# Editing a minibinder against a Sphingobacteriaceae acyltransferase

The target was an acyltransferase from Sphingobacteriaceae, or possibly one domain of it.

Target sequence: MYRYIKNTLRKLLSTKAYRLFPKSDSINIAPTLIMGKNVNINVAYPDVNINIGNNVIFKEFCSVLVFSKAKLTIGNNIFFNNYCSINCLDQITIGDNTIIGESVKMYDHNHAYEKSPIVKTHPSEYTLGAINIGKDCWIGSNVTILKGVTIGDNVIIGANCLIYKSIPSNSIVKALASVEINTF

Starting binder: SISMEQVYANFFRRFAKSEAGKQVVAITRKYSKESYRTIYQEAMKFLRGSKDPDAQELAQIFDAVMKDPDSAEDNRKLIVEVLNLIVEFEEE

Co-folded model of the target and the binder:
């Protein structure tokens, strides 16, 4: 009974994508937002700042997580292909006219850890660093962007890159790949 | 035939325009910067105390949502999302 009611209410709410976000003075979602099927939106209400501009599209199976005290700013005319993940614990900013390929992941954080004599993780502790992506970028498929990275304007990032250092404007980034084949 | 989504939407639209519905909208706006828990608690306090039959029905719908044992916070989030939909319908 209660699961049927909950599922019915969720289906009603999902007719417009901006309804998937809480209403707050600090959460501003343009009504043109389009989100495909099977998106996951988790927002730590009310301690967040979220701004999503006009003509933003998320395709299918995308995940948007915004944790307490985090800030997410997405500009105008931005496209996220299938399976993208935005995990915002600190701050993520994406400039206008940027195209993001399938399975791109953004992590503005890492779990804290210590060594003694076995590596110990602290699951509830994080190291943070803002991610800033400029205007007019093309982020290739399966790119991972790590904390503290600033990507300038007019940047092309090839598929499968791990981005852990900032990239200046007007750059092309390609992953160098090599394979070794050993037959039996 | 009418889907259950349409049945709920029709109910929420009618309620949003009622005197009790306008009070629920005012409460939702007043506490809009507060936690899901606070918004839920203030709305339910009003709904349970109201003599309006539709307010009592809305309270029963929200009570049914809260019966899911998996996550009280997720349940309150869903209820607040419905309250925000009622605010939207009142503005229509």

The 92-residue minibinder lay mainly against the target's N-terminal helix. Binder helices 1 and 5 covered target Leu9, Leu12 and Leu13, while binder Glu5, Asp68 and Glu88 formed salt bridges with target Lys11, Lys6 and Arg19, respectively. All structures and outcomes here were computed from models of the interface, not measured.

## 1. p.Tyr8Asn and p.Asp68Leu

Binder Tyr8 packed against target Thr8 and Leu9; Asp68 touched target Tyr2 and paired with Lys6. The edits were predicted to destabilize the complex. No reliable pose emerged, perhaps because both a large packing surface and a complementary charge were removed.

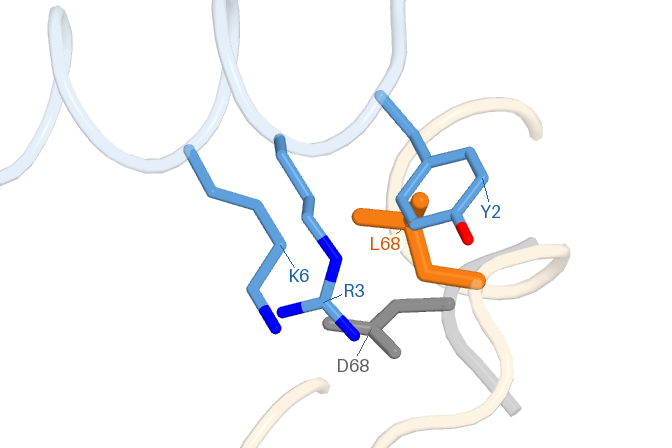
The p.Asp68Leu edit near target Tyr2, Arg3 and Lys6, with the old side chain gray, the new one orange and target residues blue. Each close-up shows one of several predicted models, with close polar atoms joined by dashes; the text follows the consensus of the predictions, so the two can differ.

## 2. p.Phe12Tyr and p.Leu78Ile

Binder Phe12 rested on target Leu9 and Leu12, and Leu78 on target Lys6. Predicted binding diminished, and the placement became uncertain. A hydroxyl among leucines may be costly, though neither edit was isolated.

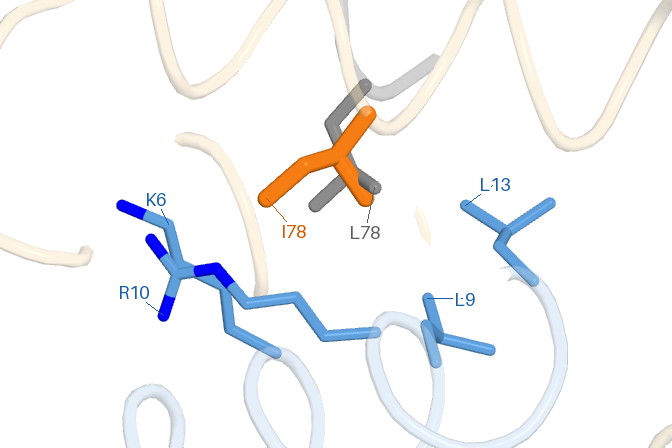
The p.Leu78Ile edit beside target Lys6, Leu9, Arg10 and Leu13.

## 3. p.Ser32Pro and p.Lys77Leu

Binder Ser32 made a backbone hydrogen bond to target Tyr45, and Lys77 grazed target Ile41. Predicted stability hardly moved. Neither new residue held a contact, and links to target Tyr45, Asp25 and Lys23 disappeared, suggesting these contributed little.

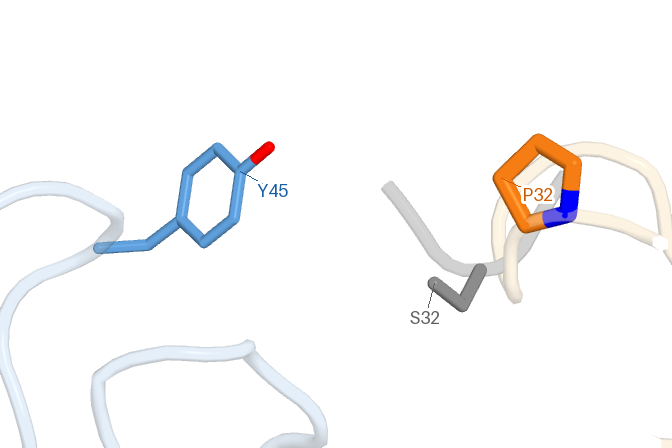
The p.Ser32Pro edit near target Tyr45.

## 4. p.Met4Pro and p.Glu34Ala

Binder Met4 lay against target Tyr4, while Glu34 brushed target Tyr45. The candidate was predicted to leave binding essentially unchanged. Pro4 kept the Tyr4 contact, and losing Tyr45 again seemed harmless.

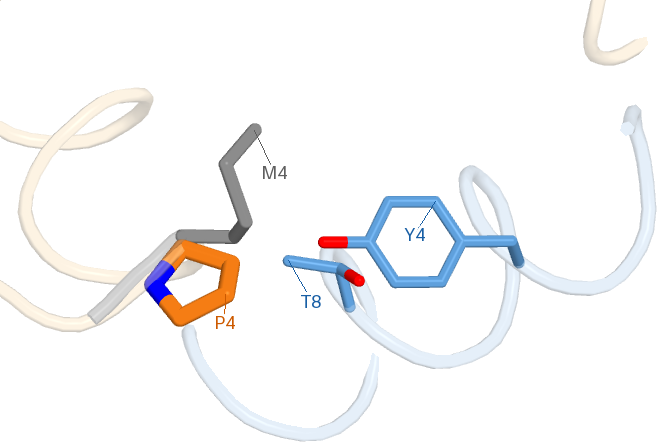
The p.Met4Pro edit beside target Tyr4 and Thr8.

## 5. p.Leu78Tyr and p.Glu88Asp

Binder Leu78 touched target Lys6; Glu88 hydrogen-bonded to target Tyr18 and paired with Arg19. The model predicted a destabilized complex and gave no dependable pose. A ring at 78 may have crowded the target helix, or the shorter acid may have fallen short.

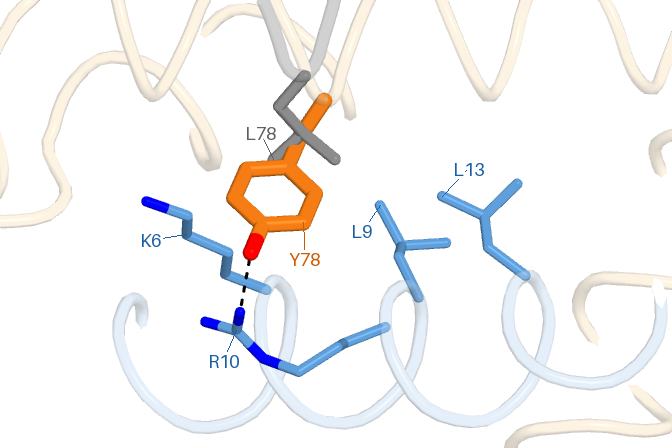
The p.Leu78Tyr edit facing target Lys6, Leu9, Arg10 and Leu13.

## 6. p.Asn75Asp and p.Leu78Ile

Binder Asn75 hydrogen-bonded to target Lys6, which Leu78 also touched. Predicted binding held level. Asp75 formed a salt bridge with Lys6, and Ile78 reached target Lys6, Leu9 and Arg10, but contacts with target Tyr4 and Tyr45 lapsed. Isoleucine was tolerable here, casting suspicion on p.Phe12Tyr in candidate 2.

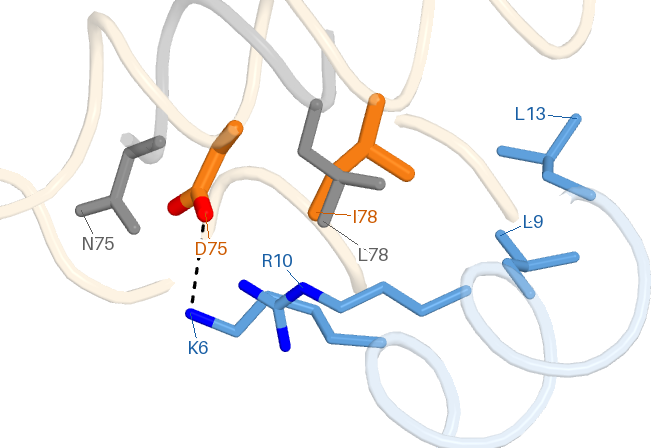
The p.Asn75Asp and p.Leu78Ile edits around target Lys6, Leu9, Arg10 and Leu13.

## 7. p.Tyr8Met and p.Glu88Asp

Binder Tyr8 covered target Thr8 and Leu9, and Glu88 engaged target Tyr18 and Arg19. No appreciable change in stability was predicted. Flexible, nonpolar Met8 preserved the packing, while Asp88 paired with target Arg19 and Lys23. That made p.Leu78Tyr the likelier liability in candidate 5.

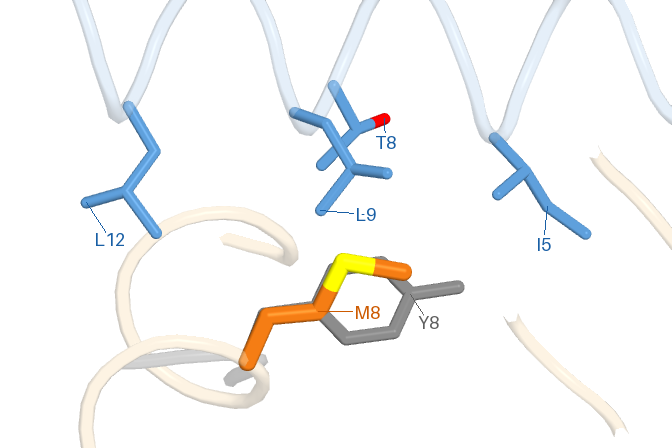
The p.Tyr8Met edit among target Ile5, Thr8, Leu9 and Leu12.

## 8. p.Tyr8His and p.Asp70Tyr

Binder Tyr8 sat on target Thr8 and Leu9, and loop residue Asp70 paired with target Arg3. Together the edits were predicted to diminish binding. The pose was unresolved; histidine may be too polar here, or the lost charge pair may have mattered.

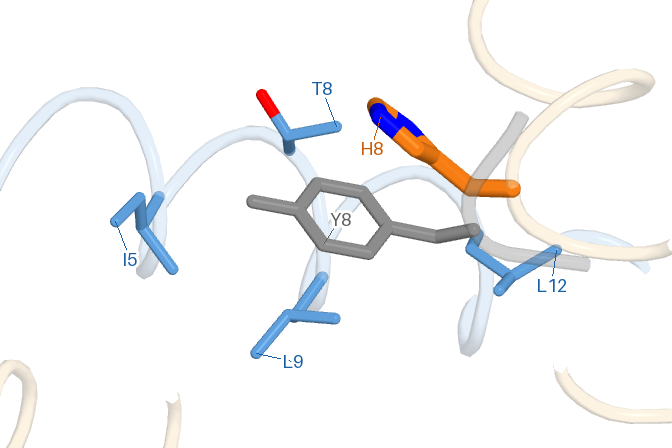
The p.Tyr8His edit near target Ile5, Thr8, Leu9 and Leu12.

## 9. p.Ile61Met and p.Val65Trp

In binder helix 4, Ile61 skimmed target Ile5 and Leu9, and Val65 met target Lys6. Computed stability fell, with no trustworthy placement. Tryptophan plausibly overfilled a valine-sized space, although methionine could have contributed.

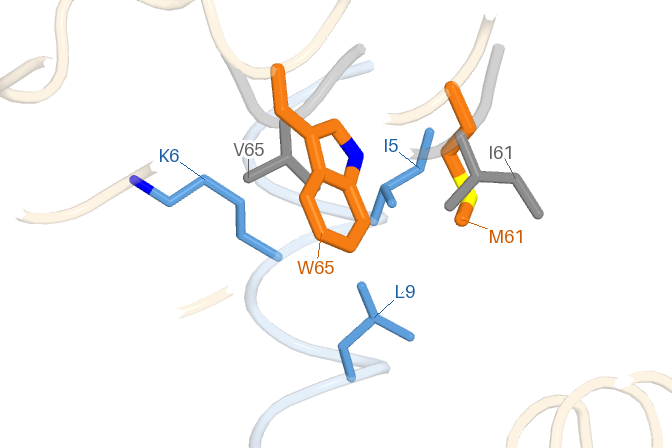
The p.Ile61Met and p.Val65Trp edits beside target Ile5, Lys6 and Leu9.

## 10. p.Glu5Asp and p.Pro69Met

Binder Glu5 lay along target Thr8 and Leu12 and paired with Lys11; Pro69 touched target Tyr2. This pair was predicted to destabilize the complex. The binder found no clear position, possibly reflecting aspartate's shorter reach or a loop loosened without proline.

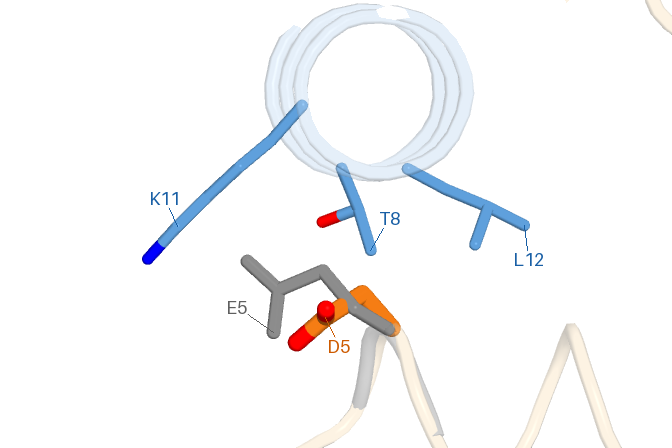
The p.Glu5Asp edit near target Thr8, Lys11 and Leu12.

## 11. p.Lys67Ile and p.Asp74Ser

Binder Lys67 packed against target Tyr2, whereas Asp74 had no lasting contact. The edits were predicted to boost binding greatly, and this candidate became the parent sequence.

Ile67 stayed on Tyr2, and Ser74 brushed target Arg10. The pose shifted: binder Ile2 now packed against target Ile29 and Ile41, with a backbone-to-backbone hydrogen bond to the latter, while contacts with target Asp25 and Tyr45 vanished. The new anchor on the target's strands may explain the gain, but neither edit could be credited alone.

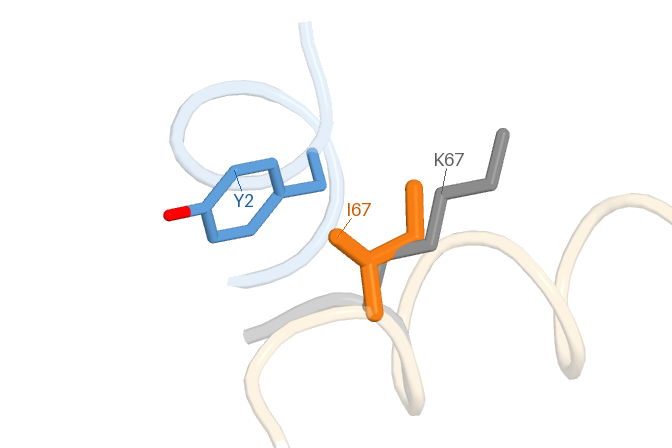
The p.Lys67Ile edit against target Tyr2.

## 12. p.Glu57Leu and p.Arg76Tyr

In the new pose, binder Glu57 touched target Pro31, and Arg76 made no persistent contact. The complex was predicted to be stabilized, so both edits were carried forward. Leu57 remained on Pro31, Tyr76 stayed unengaged, and binder Lys17 gained a salt bridge to target Asp25. Leucine probably suits proline's nonpolar ring better than an acid does, though an indirect contribution from Tyr76 remained possible.

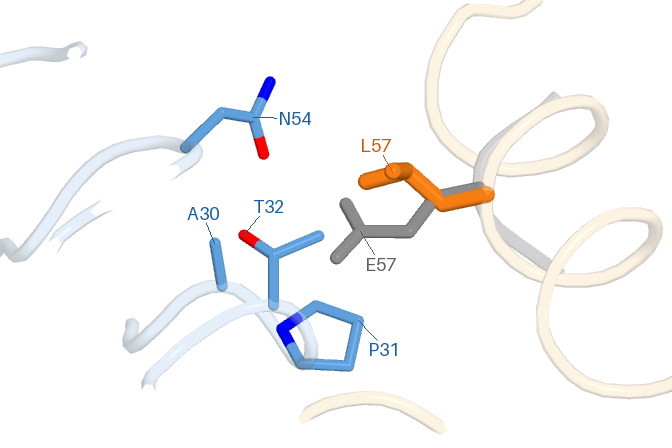
The p.Glu57Leu edit beside target Ala30, Pro31, Thr32 and Asn54.

## 13. p.Tyr8Phe and p.Glu92Ser

Binder Tyr8 now spanned target Thr8, Leu9 and Pro31, while Glu92 lightly touched target Lys23. Predicted binding diminished sharply, leaving no credible pose. The contacts did not explain so large a loss, especially since methionine, also lacking a hydroxyl, had been tolerated at 8 in the earlier pose.

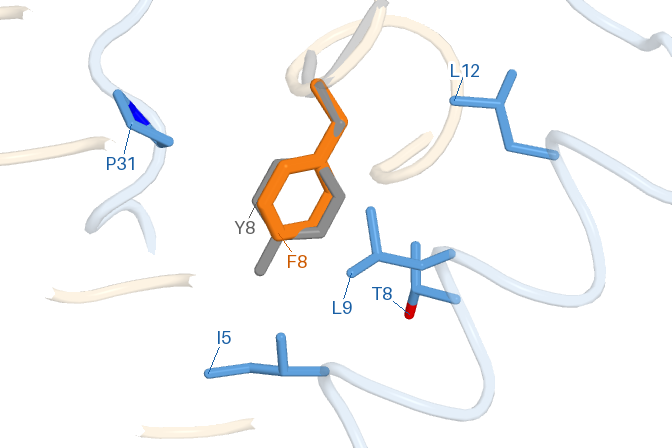
The p.Tyr8Phe edit among target Ile5, Thr8, Leu9, Leu12 and Pro31.

## 14. p.Leu78His and p.Glu81Asp

Binder Leu78 lay against target Lys6 and Arg10, and Glu81 against target Leu13. Strong destabilization was predicted, without a settled pose. Histidine, like tyrosine, may fit poorly against the hydrocarbon stems of those basic residues, and aspartate offers Leu13 less surface.

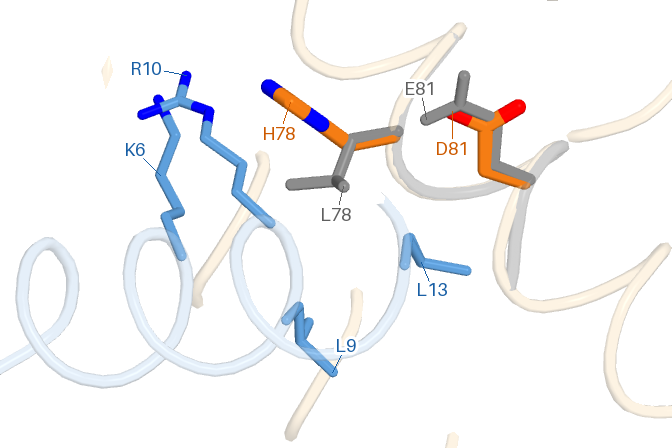
The p.Leu78His and p.Glu81Asp edits facing target Lys6, Leu9, Arg10 and Leu13.

## 15. p.Ile61Val and p.Ala64Asp

Binder Ile61 contacted target Pro31, and Ala64 target Tyr2. A boost in binding was predicted, making this the parent sequence. Val61 kept Pro31, Asp64 touched target Tyr2 and Ile5, and binder Leu78 gained target Leu9, although helix 1 shed some packing. A smaller residue at 61 and a longer one at 64 may have seated helix 4 better.

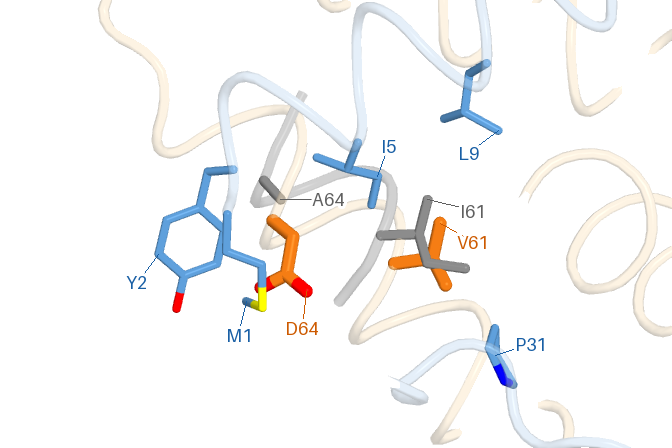
The p.Ile61Val and p.Ala64Asp edits near target Met1, Tyr2, Ile5, Leu9 and Pro31.

## 16. p.Leu57Asn and p.Ile67Leu

Binder Leu57 packed against target Pro31 and Asn54, and Ile67 against target Tyr2. The candidate was predicted to diminish binding severely. Asn57 still touched Pro31 and hydrogen-bonded to Asn54, Leu67 retained Tyr2, and binder Tyr8 lost target Ile5. The hydrogen bond may not have repaid the loss of nonpolar surface, though the changed branching at 67 could also matter.

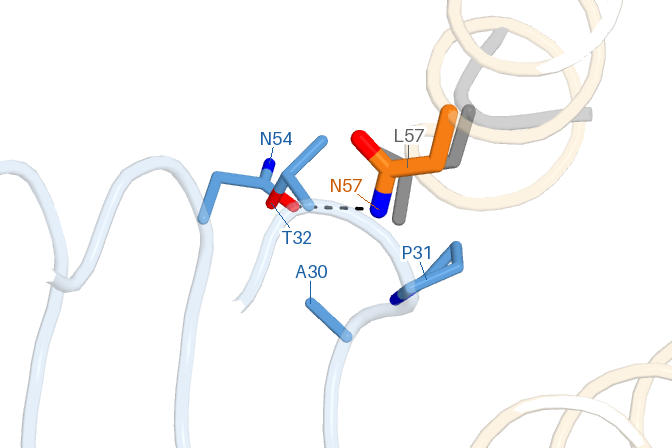
The p.Leu57Asn edit beside target Ala30, Pro31, Thr32 and Asn54.

## The resulting design

Candidate 15 was best overall, with a confidently modelled interface and far stronger predicted binding than the start. It carried p.Glu57Leu, p.Ile61Val, p.Ala64Asp, p.Lys67Ile, p.Asp74Ser and p.Arg76Tyr.

Final binder: SISMEQVYANFFRRFAKSEAGKQVVAITRKYSKESYRTIYQEAMKFLRGSKDPDAQLLAQVFDDVMIDPDSAESNYKLIVEVLNLIVEFEEE

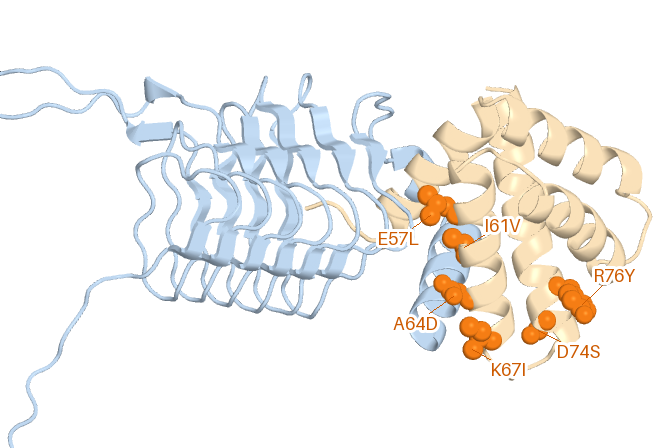
The whole final complex, with the target pale blue, the binder pale orange and side chains differing from the start as orange spheres.

## What this target wants

The predictions favor a binder that grips both the target's N-terminal helix and the adjoining strands and loop. Binder Tyr8, Phe12, Leu78, Val82 and Leu85 supplied largely nonpolar cover for target Leu9 and Leu13. Binder Ile2 anchored on target Ile29 and Ile41, aliphatic Leu57 and Val61 met target Pro31, and Ile67 and Asp64 lay against target Tyr2. Acidic or polar partners suited the target's lysines: binder Asp68 and Asn75 for Lys6, Glu5 for Lys11, and Glu92 for Lys23.

Since every edit came paired, the cautions are inferences. The predictions favor keeping Tyr8 and Phe12 and avoiding rings at binder position 78, bulk at 65, and polar residues at 57 or smaller polar ones at 8. Contacts with target Tyr45 appeared dispensable.